Some protein surfaces offer a binder a single deep pocket. This one, a UBN2_3 domain-containing protein from the pitcher plant *Cephalotus follicularis*, instead offered a mostly helical face where aromatic and greasy side chains lay among charged and polar ones. A binder had to cover the grease without stranding the polar groups nearby. Nothing here was measured: structures, and verdicts on whether a substitution helped, hurt or left binding alone, were all computed.

The target sequence, possibly one domain of a longer protein: MKNYFLWEFAFRMYVMGKELWGIVDGTLAEPEDATSGGYIKWHTQNAKVVSWMLSTVESHIDVNLRPYKTASAMRTYLKEVFFQDNEARQFQLENEIAEFQQGDRSVQEYCSAFMALWQKYSSLVY

The starting minibinder, 68 residues long: SERLKYIKRFLKFLKKLFKKVLKQAKETGDSEEDIEIVKEFEEVMEEEMEIEEEELEEIEEEEEEEEQ

The two are predicted to dock like this:
């Protein structure tokens, strides 16, 4: 996912427009069991948010989200994988620059890998 | 500002790394396809780095004006 912040903003606005953001941030709590009031409604709403989230992410990300059963868990995974504060991003970029080597890569792979590193720098500048 | 210093330091490191990558890709690439890939890589990256330098200079000038 090239721009997590743009995706997250659009996703959040859409889900808030449906009045379902509480499913994602946990303020609308999951009922304890099937006998609890609102059980079916909550799980129906969660399934809608999950379905929408899966339809808006790239297919390789979709596969990684499937082990999680709630929109809240899926959002937590996406934050851990794609959202980093500036200090963590700076530290990660320093390590990637220091470790950057051609190894067994072809010329095309090597040039493409540098361009990917440049894009990570560009996201830091913005 | 501290963020601007980090950004400039990263740009400097990336420019040094780019020169290393370019040199190694030219030494490895001996086919016509590889030579064209390296040529396009060089042109694209030089342009992007020049644009970034100009943007950082504009930001630096704005910070200096705000300090007056």
């Amino acid at each position: 996912m090239k721009n997590y912040f743009l995706w997250e903003f659009a996703f959040r606005m859409y889900v808030m427009g449906k009045e379902l953001w509480g499913i994602v941030d946990g303020t609308l709590a999951e009922p304890e069991d099937a006998t609890s009031g609102g059980y079916i409604k909550w799980h129906t709403q969660n399934a809608k948010v999950v379905s929408w989230m899966l339809s808006t992410v790239e297919s390789h990300i979709d596969v990684n989200l499937r082990p999680y059963k709630t929109a809240s868990a899926m959002r937590t995974y996406l934050k851990e994988v794609f959202f980093q504060d500036n200090e963590a991003r700076q530290f990660q970029l320093e390590n990637e620059i220091a470790e950057f080597q051609q190894g067994d890569r072809s010329v095309q792979e090597y040039c493409s890998a540098f361009m990917a590193l440049w894009q990570k720098y560009s996201s830091l500048v913005y | 500002s501290e963020r601007l210093k980090y950004i400039k330091r990263f740009l400097k490191f990336l420019k040094k790394l780019f020169k290393k990558v370019l040199k190694q890709a030219k030494e490895t690439g001996d086919s016509e396809e590889d030579i064209e890939i390296v040529k396009e890589f060089e042109e694209v990256m030089e342009e992007e780095m020049e644009i970034e330098e100009e943007e950082l200079e504009e930001i630096e000038e704005e910070e200096e004006e705000e300090e007056q």

The starting binder, our first baseline, was modelled as two helices. On helix 1, Phe10, Leu14 and Leu17 met a greasy strip of the target that included Ile97, Phe114 and Tyr121. On helix 2, Phe41, Met45 and Met49 covered Phe114 and its neighbors, while Glu48 and Glu52 hydrogen-bonded to the target's Trp118 and Tyr121.

## Mutant 1: Arg3His and Glu48Ile

In this model, Arg3His with Glu48Ile appeared to leave the binder much worse at binding the target, so the baseline stood. In the baseline, Arg3 near the start of helix 1 hydrogen-bonded to the target's backbone at Leu124 and Val125, and Glu48 on helix 2 both hydrogen-bonded to and packed against Trp118. The mutant could not be placed reliably, so its contacts are unknown. Isoleucine's inability to hydrogen-bond through its side chain may have contributed.

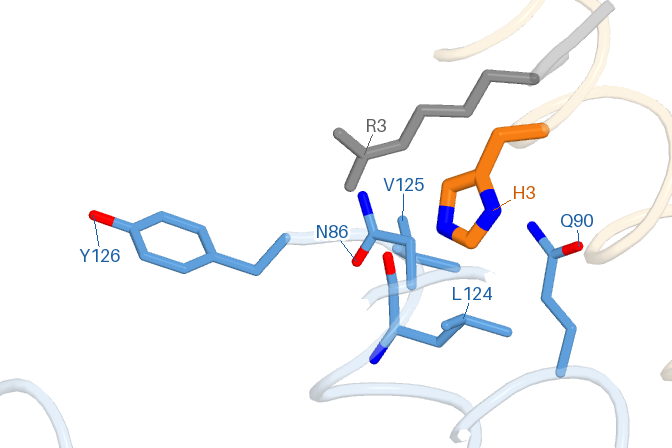
Arg3His laid onto the baseline's pose, near target residues Gln90, Leu124 and Val125 (old side chain gray, new one orange, target blue). Throughout, dashed lines are the polar contacts of just the one model drawn; only those that persist from model to model count as bonds in the text.

## Mutant 2: Ile7Val and Lys20Trp

Engineered into the baseline, the Ile7Val and Lys20Trp substitutions were predicted to loosen binding to the target; neither was kept. Ile7 on helix 1 had packed against the target's Tyr121 and Val125, while Lys20 had no lasting contact. The mutant's pose was too uncertain to read. Valine is slightly smaller than isoleucine, and may have filled its site less well.

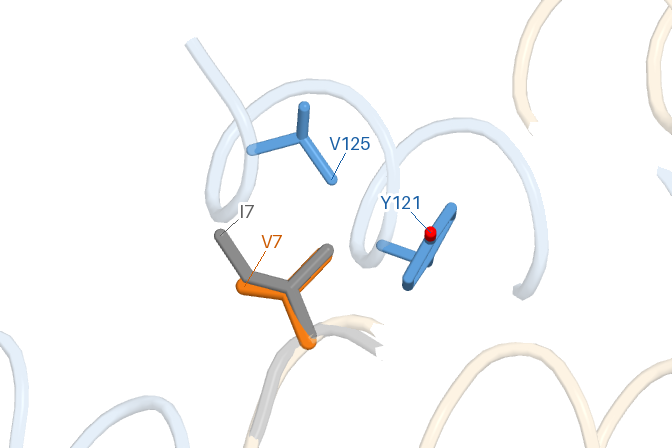
Ile7Val laid onto the baseline's pose, beside target residues Tyr121 and Val125.

## Mutant 3: Phe10Leu, Val21Thr and Met49Ile

The sequence containing Phe10Leu, Val21Thr and Met49Ile was predicted to bind the target more tightly, and it became the new baseline. Leu10 kept only Tyr121, where Phe10 had also covered Gln90, Leu93, Glu94 and Ile97. Thr21 held Phe100, Tyr110 and Phe114 as valine had, and Ile49 kept Trp118 but lost Phe114. Elsewhere, the backbone of Ile7 gained a hydrogen bond to Tyr121, and Glu55 gained one to Tyr126. These new polar contacts may have repaid the lost packing, but the three substitutions cannot be separated.

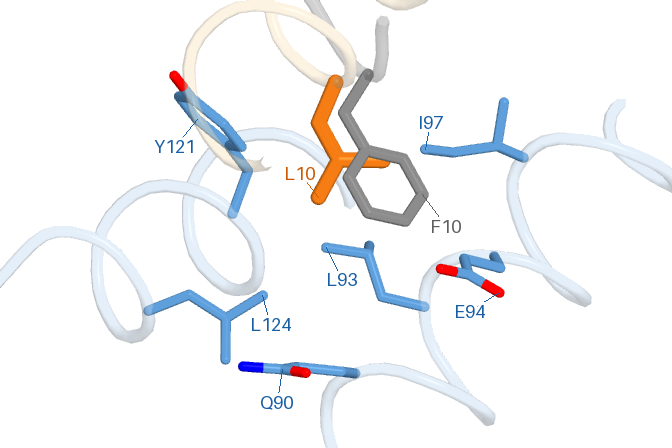
Phe10Leu near target residues Gln90, Leu93, Glu94, Ile97 and Tyr121.

## Mutant 4: Phe18Ile, Ala25Trp and Met45Ile

Bottom line on Phe18Ile, Ala25Trp and Met45Ile: much poorer predicted binding, and the baseline was retained. Phe18 had packed on the target's Phe114, and Met45 on Phe114, Met115 and Trp118. Ala25, also on helix 1, had only brushed Val107, Tyr110 and Cys111. No dependable pose emerged for the mutant. Tryptophan is far larger than alanine, and crowding at position 25 is one plausible cause.

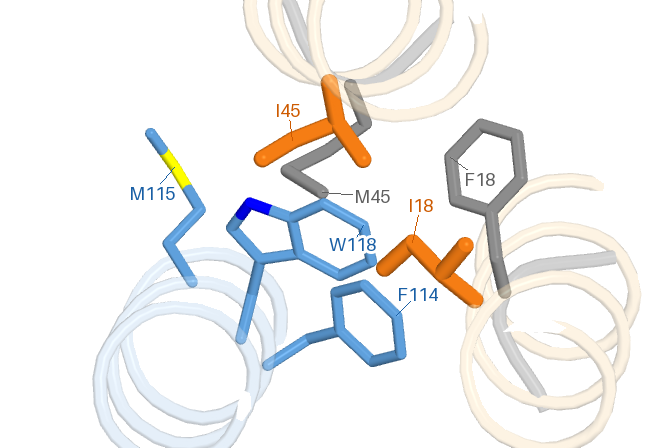
Phe18Ile and Met45Ile laid onto the baseline's pose, near target residues Phe114, Met115 and Trp118.

## Mutant 5: Met45Leu, Glu55Ile and Leu56Ile

Annotation for the binder: Met45Leu, Glu55Ile and Leu56Ile were computed to make it bind the target worse, and all three were dropped. Leu45 kept the methionine's contacts with Phe114, Met115 and Trp118. Glu55, farther along helix 2, had hydrogen-bonded to and packed on Tyr126; Ile55 lost both contacts and only grazed Leu6. Position 56 stayed marginal, touching Tyr121 lightly. Losing Tyr126 altogether probably mattered, though the mutant does not isolate it.

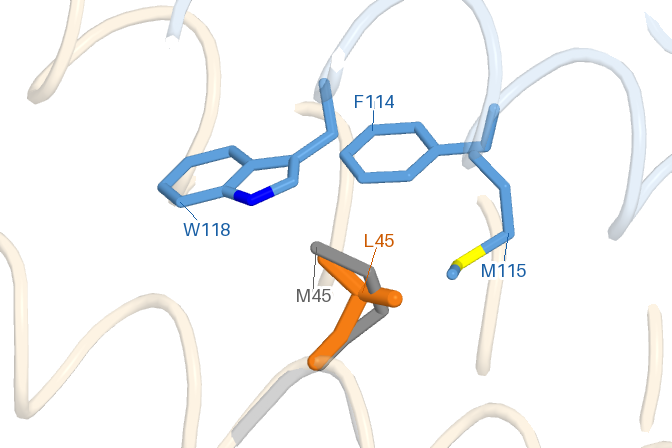
Met45Leu, with the old binder laid onto the new pose, near target residues Phe114, Met115 and Trp118.

## Mutant 6: Leu14Tyr and Thr28Ser

In this model, Leu14Tyr with Thr28Ser appeared to leave the binder much worse at binding the target, and the baseline did not change. Leu14, midway along helix 1, had packed among Ile97, Leu117, Trp118 and Tyr121. Thr28 had hydrogen-bonded to Gln102 and packed on Val107. The mutant's interface could not be modelled with confidence. Tyrosine is bulkier and more polar than leucine, which may have suited this greasy site poorly.

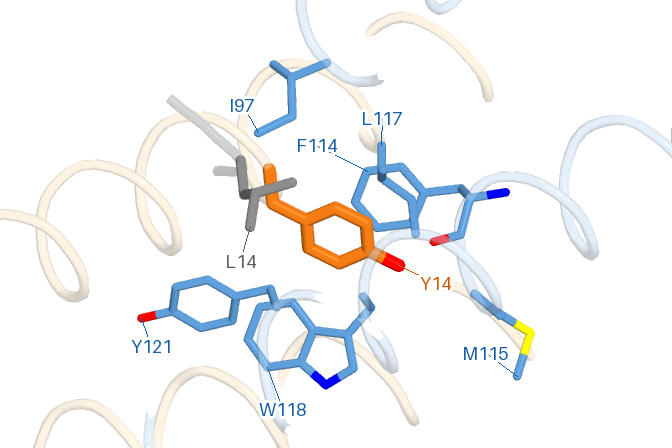
Leu14Tyr laid onto the baseline's pose, among target residues Ile97, Leu117, Trp118 and Tyr121.

## Mutant 7: Ile7Val and Leu17Ile

Engineered into the baseline, the Ile7Val and Leu17Ile substitutions were predicted to loosen binding to the target, so both were discarded. Val7 kept its packing on Tyr121 and Val125 and its backbone hydrogen bond to Tyr121. Ile17 held Phe100 and Phe114 and even added Ile97. The one recorded loss was Thr21's packing on Phe114. These contacts hardly explain the result.

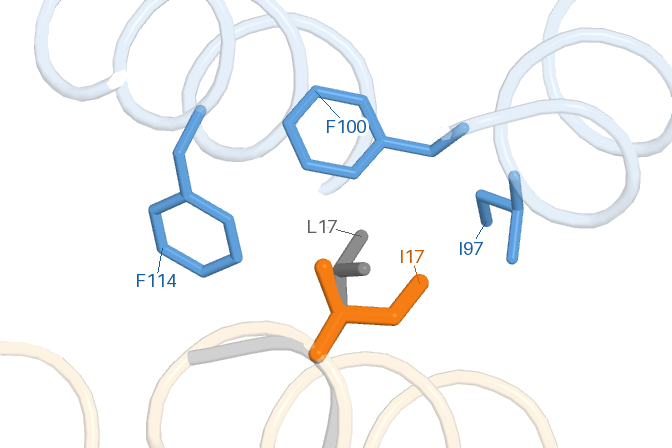
Leu17Ile, with the old binder laid onto the new pose, near target residues Ile97, Phe100 and Phe114.

## Mutant 8: Phe18Trp, Asp34Glu and Glu48Pro

The sequence containing Phe18Trp, Asp34Glu and Glu48Pro was predicted to bind the target far more loosely, and the baseline carried on. Phe18 had packed on Phe114, Asp34 near the start of helix 2 on Val107, and Glu48 on Trp118. What replaced these contacts is unclear, because the pose was unreliable. Proline tends to disrupt helices, so placing it within helix 2 is a likely, though unproven, source of trouble.

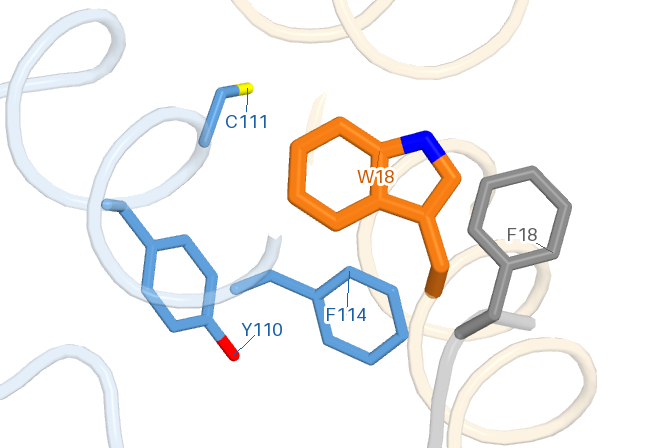
Phe18Trp laid onto the baseline's pose, near target residues Tyr110, Cys111 and Phe114.

## Mutant 9: Leu14Met and Glu55Phe

Bottom line on Leu14Met and Glu55Phe: improved predicted binding, and both entered the baseline. Met14 kept all of leucine's partners, Ile97, Leu117, Trp118 and Tyr121, and added Phe114. Phe55 gave up glutamate's hydrogen bond to Tyr126 but still packed there and reached Val125 too. Leu17 also gained Ile97. An aromatic side chain plausibly suited the Tyr126 and Val125 surface, though the gain belongs to the pair.

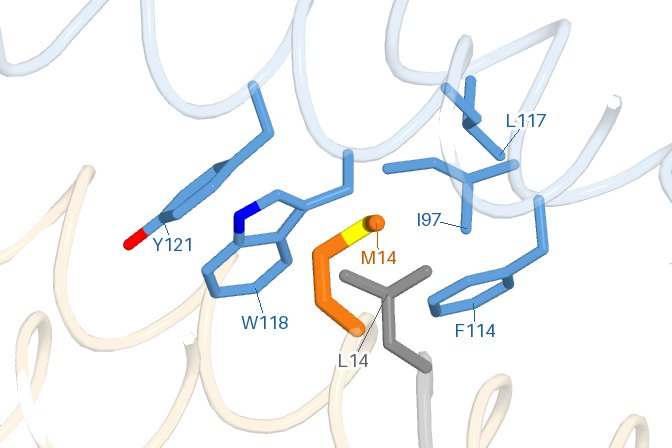
Leu14Met among target residues Ile97, Phe114, Leu117, Trp118 and Tyr121.

## Mutant 10: Ile7Phe and Glu52Met

Annotation for the binder: Ile7Phe and Glu52Met were computed to make it bind the target better, and the baseline took up both. Phe7 packed on Phe5, Leu124 and Val125, giving up packing on Tyr121 but keeping the backbone hydrogen bond to it. Met52, on helix 2, lost glutamate's hydrogen bonds to Tyr121 and Tyr126, yet still packed on both, on Trp118 and Val125, and now on Ser122. Glu48 regained its hydrogen bond to Trp118. Trading charge for grease at position 52 may have suited these mostly nonpolar neighbors.

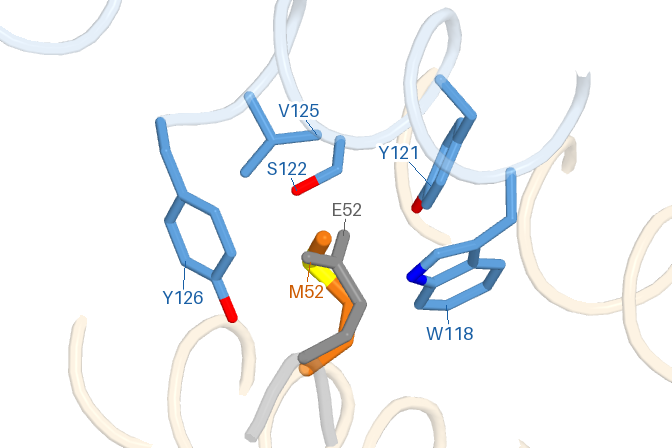
Glu52Met near target residues Trp118, Tyr121, Ser122, Val125 and Tyr126.

## Mutant 11: Phe7Ile, Leu17His and Glu48Val

In this model, Phe7Ile, Leu17His and Glu48Val together appeared to leave the binder much worse at binding the target, and none was adopted. They replaced Phe7 beside Phe5, Leu124 and Val125; Leu17 beside Ile97, Phe100 and Phe114; and Glu48, bonded to Trp118. The new arrangement could not be trusted. Valine's side chain cannot replace glutamate's hydrogen bond, a possible part of the cost.

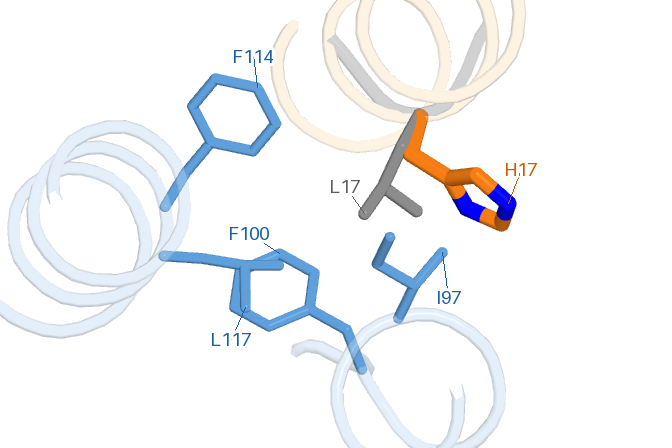
Leu17His laid onto the baseline's pose, near target residues Ile97, Phe100, Phe114 and Leu117.

## Mutant 12: Asp34Phe and Met45Phe

Engineered into the baseline, the Asp34Phe and Met45Phe substitutions were predicted to loosen binding to the target greatly, and the baseline was left alone. Asp34 had packed on Val107, and Met45 on Phe114, Met115 and Trp118. The model offered no credible pose for their replacements. Phenylalanine is stiffer than methionine and may have adapted less well at position 45.

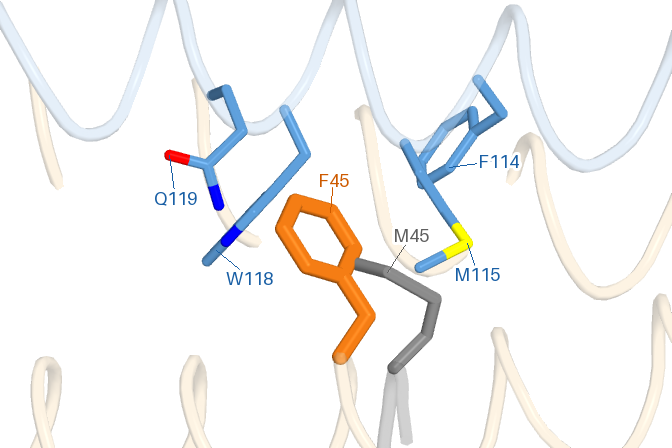
Met45Phe laid onto the baseline's pose, near target residues Phe114, Met115 and Trp118.

## Mutant 13: Ala25Tyr, Met45Val and Glu63Gln

The sequence containing Ala25Tyr, Met45Val and Glu63Gln was predicted to bind the target far more loosely, so the baseline kept its own residues. Tyr25 actually gained contacts, hydrogen-bonding to the backbone of Arg105 and Ser106 and packing on Ser106, Val107 and Tyr110. Val45, however, kept only Phe114, and Gln63 lost glutamate's packing on Phe9 and salt bridge with Arg12. Losing that charge pairing may have outweighed the gains.

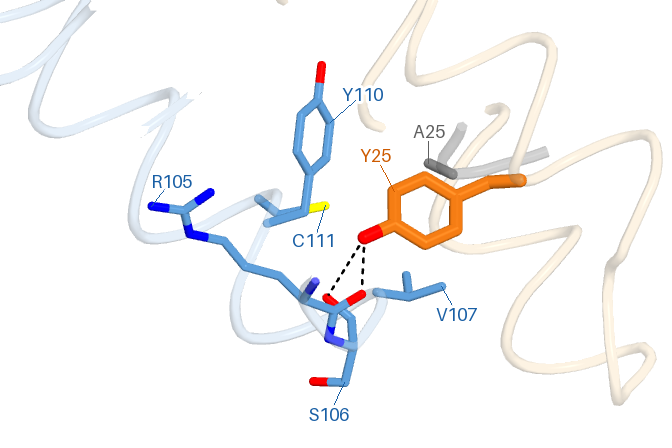
Ala25Tyr near target residues Arg105, Ser106, Val107, Tyr110 and Cys111.

## Mutant 14: Leu17Phe, Glu48Asp and Glu63Gln

Bottom line on Leu17Phe, Glu48Asp and Glu63Gln: much poorer predicted binding, with nothing carried forward. Leu17 had covered Ile97, Phe100 and Phe114, Glu48 had engaged Trp118, and Glu63 had paired with Arg12. The mutant's own contacts could not be settled. Neutral glutamine cannot form a salt bridge with Arg12, which may again have hurt.

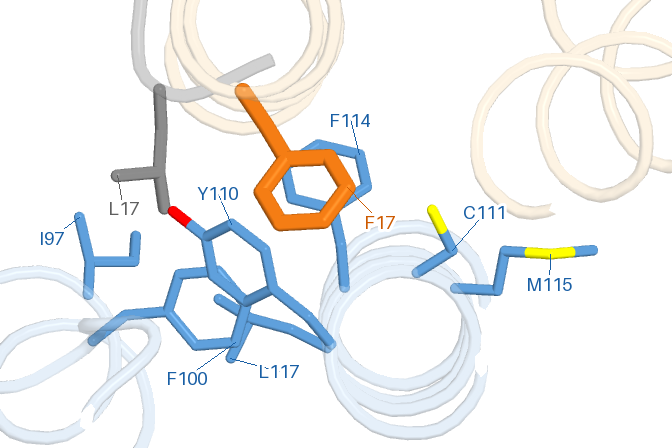
Leu17Phe laid onto the baseline's pose, near target residues Ile97, Phe100, Phe114 and Leu117.

## Mutant 15: Arg3Gln, Leu17Tyr and Ile59Leu

Annotation for the binder: Arg3Gln, Leu17Tyr and Ile59Leu were computed to make it bind the target better, and all three joined the baseline. Gln3 still packed on Phe5, as Arg3 had by this stage, and Leu59 held Phe5 and Phe9 as isoleucine had. Tyr17 kept Ile97 but lost Phe100 and Phe114. Gln24 exchanged a hydrogen bond to Tyr110 for packing on Gln102, while Glu62 and Glu63 reached Met13. The contacts do not show which change helped.

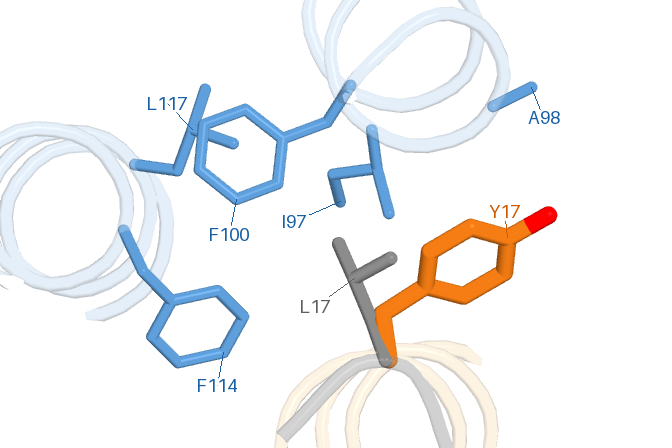
Leu17Tyr near target residues Ile97, Ala98, Phe100, Phe114 and Leu117.

## Mutant 16: Tyr17Leu, Asp30Lys and Glu66Met

In this model, Tyr17Leu, Asp30Lys and Glu66Met together appeared to leave the binder about as good at binding the target as before, and the baseline was not updated. Leu17 swapped Ile97 for Phe100 and Phe114. Residue 30, in the loop between the helices, lacked steady contact either way. Met66 kept Met13 and Met16 but lost glutamate's hydrogen bond to the backbone of Gly17. Gains and losses may simply have balanced.

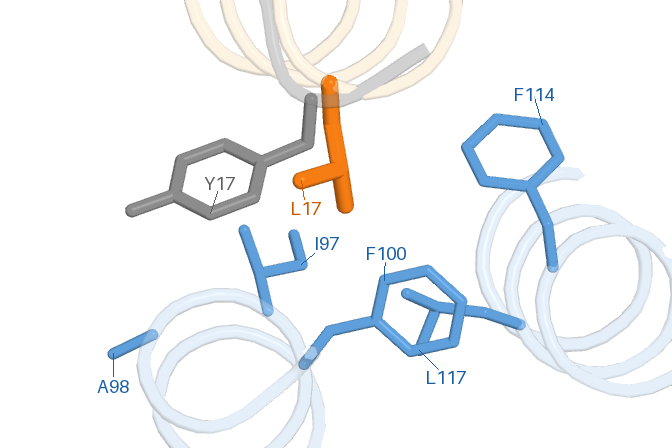
Tyr17Leu near target residues Ile97, Ala98, Phe100, Phe114 and Leu117.

## Mutant 17: Tyr6Phe, Val44Arg and Glu67Lys

Engineered into the baseline, the Tyr6Phe, Val44Arg and Glu67Lys substitutions were predicted to loosen binding to the target greatly, and all were rejected. Phe6 kept Gln90 but lost both packing and a hydrogen bond with Glu94. Arg44 packed on Met115, which valine had only skimmed, while Lys67 lost glutamate's light contact with Arg12 and Met16. Thr21 also lost Phe100. The missing tyrosine hydroxyl probably explains the lost bond to Glu94, but not necessarily the whole drop.

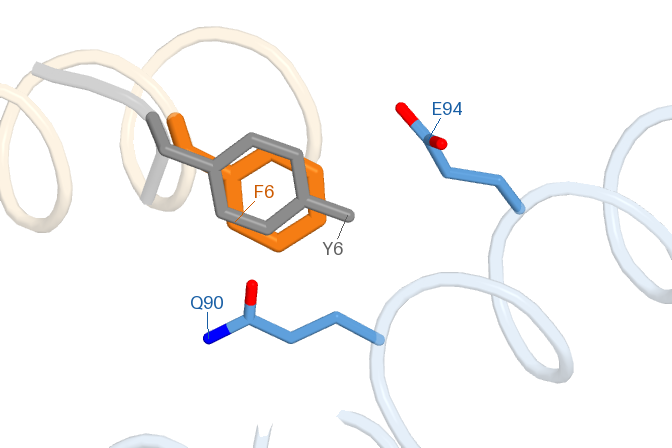
Tyr6Phe near target residues Gln90 and Glu94.

## Mutant 18: Phe7Met, Met52Val and Glu62Phe

The sequence containing Phe7Met, Met52Val and Glu62Phe was predicted to bind the target more loosely, and the baseline remained in place. Met7 lost Phe5 and Val125, gained Gln90, and kept Leu124 and the backbone hydrogen bond to Tyr121. Val52 lost Ser122 and Val125. Phe62 held Phe9 and Met13, as glutamate had. Gln24 gained a hydrogen bond to Gln102 and Leu56 packed on Val125, but Glu48 lost its bond to Trp118. Valine's shorter side chain may account for the reduced reach at position 52.

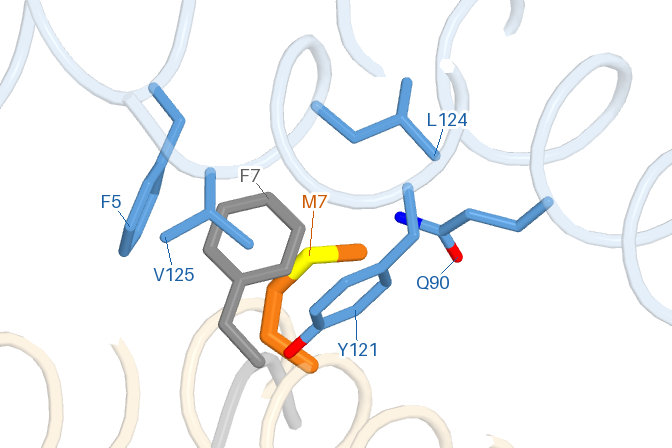
Phe7Met near target residues Phe5, Gln90, Tyr121, Leu124 and Val125.

## The overall best

The best design overall was the baseline set by mutant 15, predicted to bind far better than the starting binder. It carried Arg3Gln, Ile7Phe, Phe10Leu, Leu14Met, Leu17Tyr, Val21Thr, Met49Ile, Glu52Met, Glu55Phe and Ile59Leu, and its interface was modelled with confidence.

The final sequence: SEQLKYFKRLLKFMKKYFKKTLKQAKETGDSEEDIEIVKEFEEVMEEEIEIMEEFLEELEEEEEEEEQ

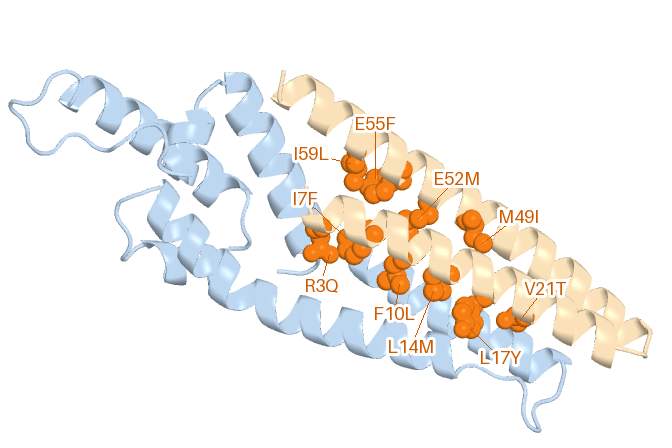
The whole final complex, with the target pale blue, the binder pale orange, and the side chains that differ from the start shown as orange spheres.

## What this target wants from a binder

The predictions favor a greasy core fringed by a few exact polar contacts. Met14 and Met45 should face Phe114 and Trp118: tyrosine at 14, and isoleucine, leucine, phenylalanine or valine at 45, appeared only in mutants that lost ground. Phe18 belongs against Phe114, since neither isoleucine nor tryptophan arrived in a successful mutant. Toward the Val125 end, Phe7, Met52 and Phe55 are favored over the smaller valine at 7 and 52 and isoleucine at 55. Position 17 is subtler, with tyrosine and leucine seemingly interchangeable.

Among the polar positions, keep Glu48 for Trp118, Glu63 for Arg12 and Tyr6 for Glu94. Avoid proline in helix 2, neutral glutamine at 63 and large aromatics at 25, where even added contacts came with a poor prediction. Because substitutions were always tested in groups, each of these preferences is a well-grounded guess, best checked one substitution at a time.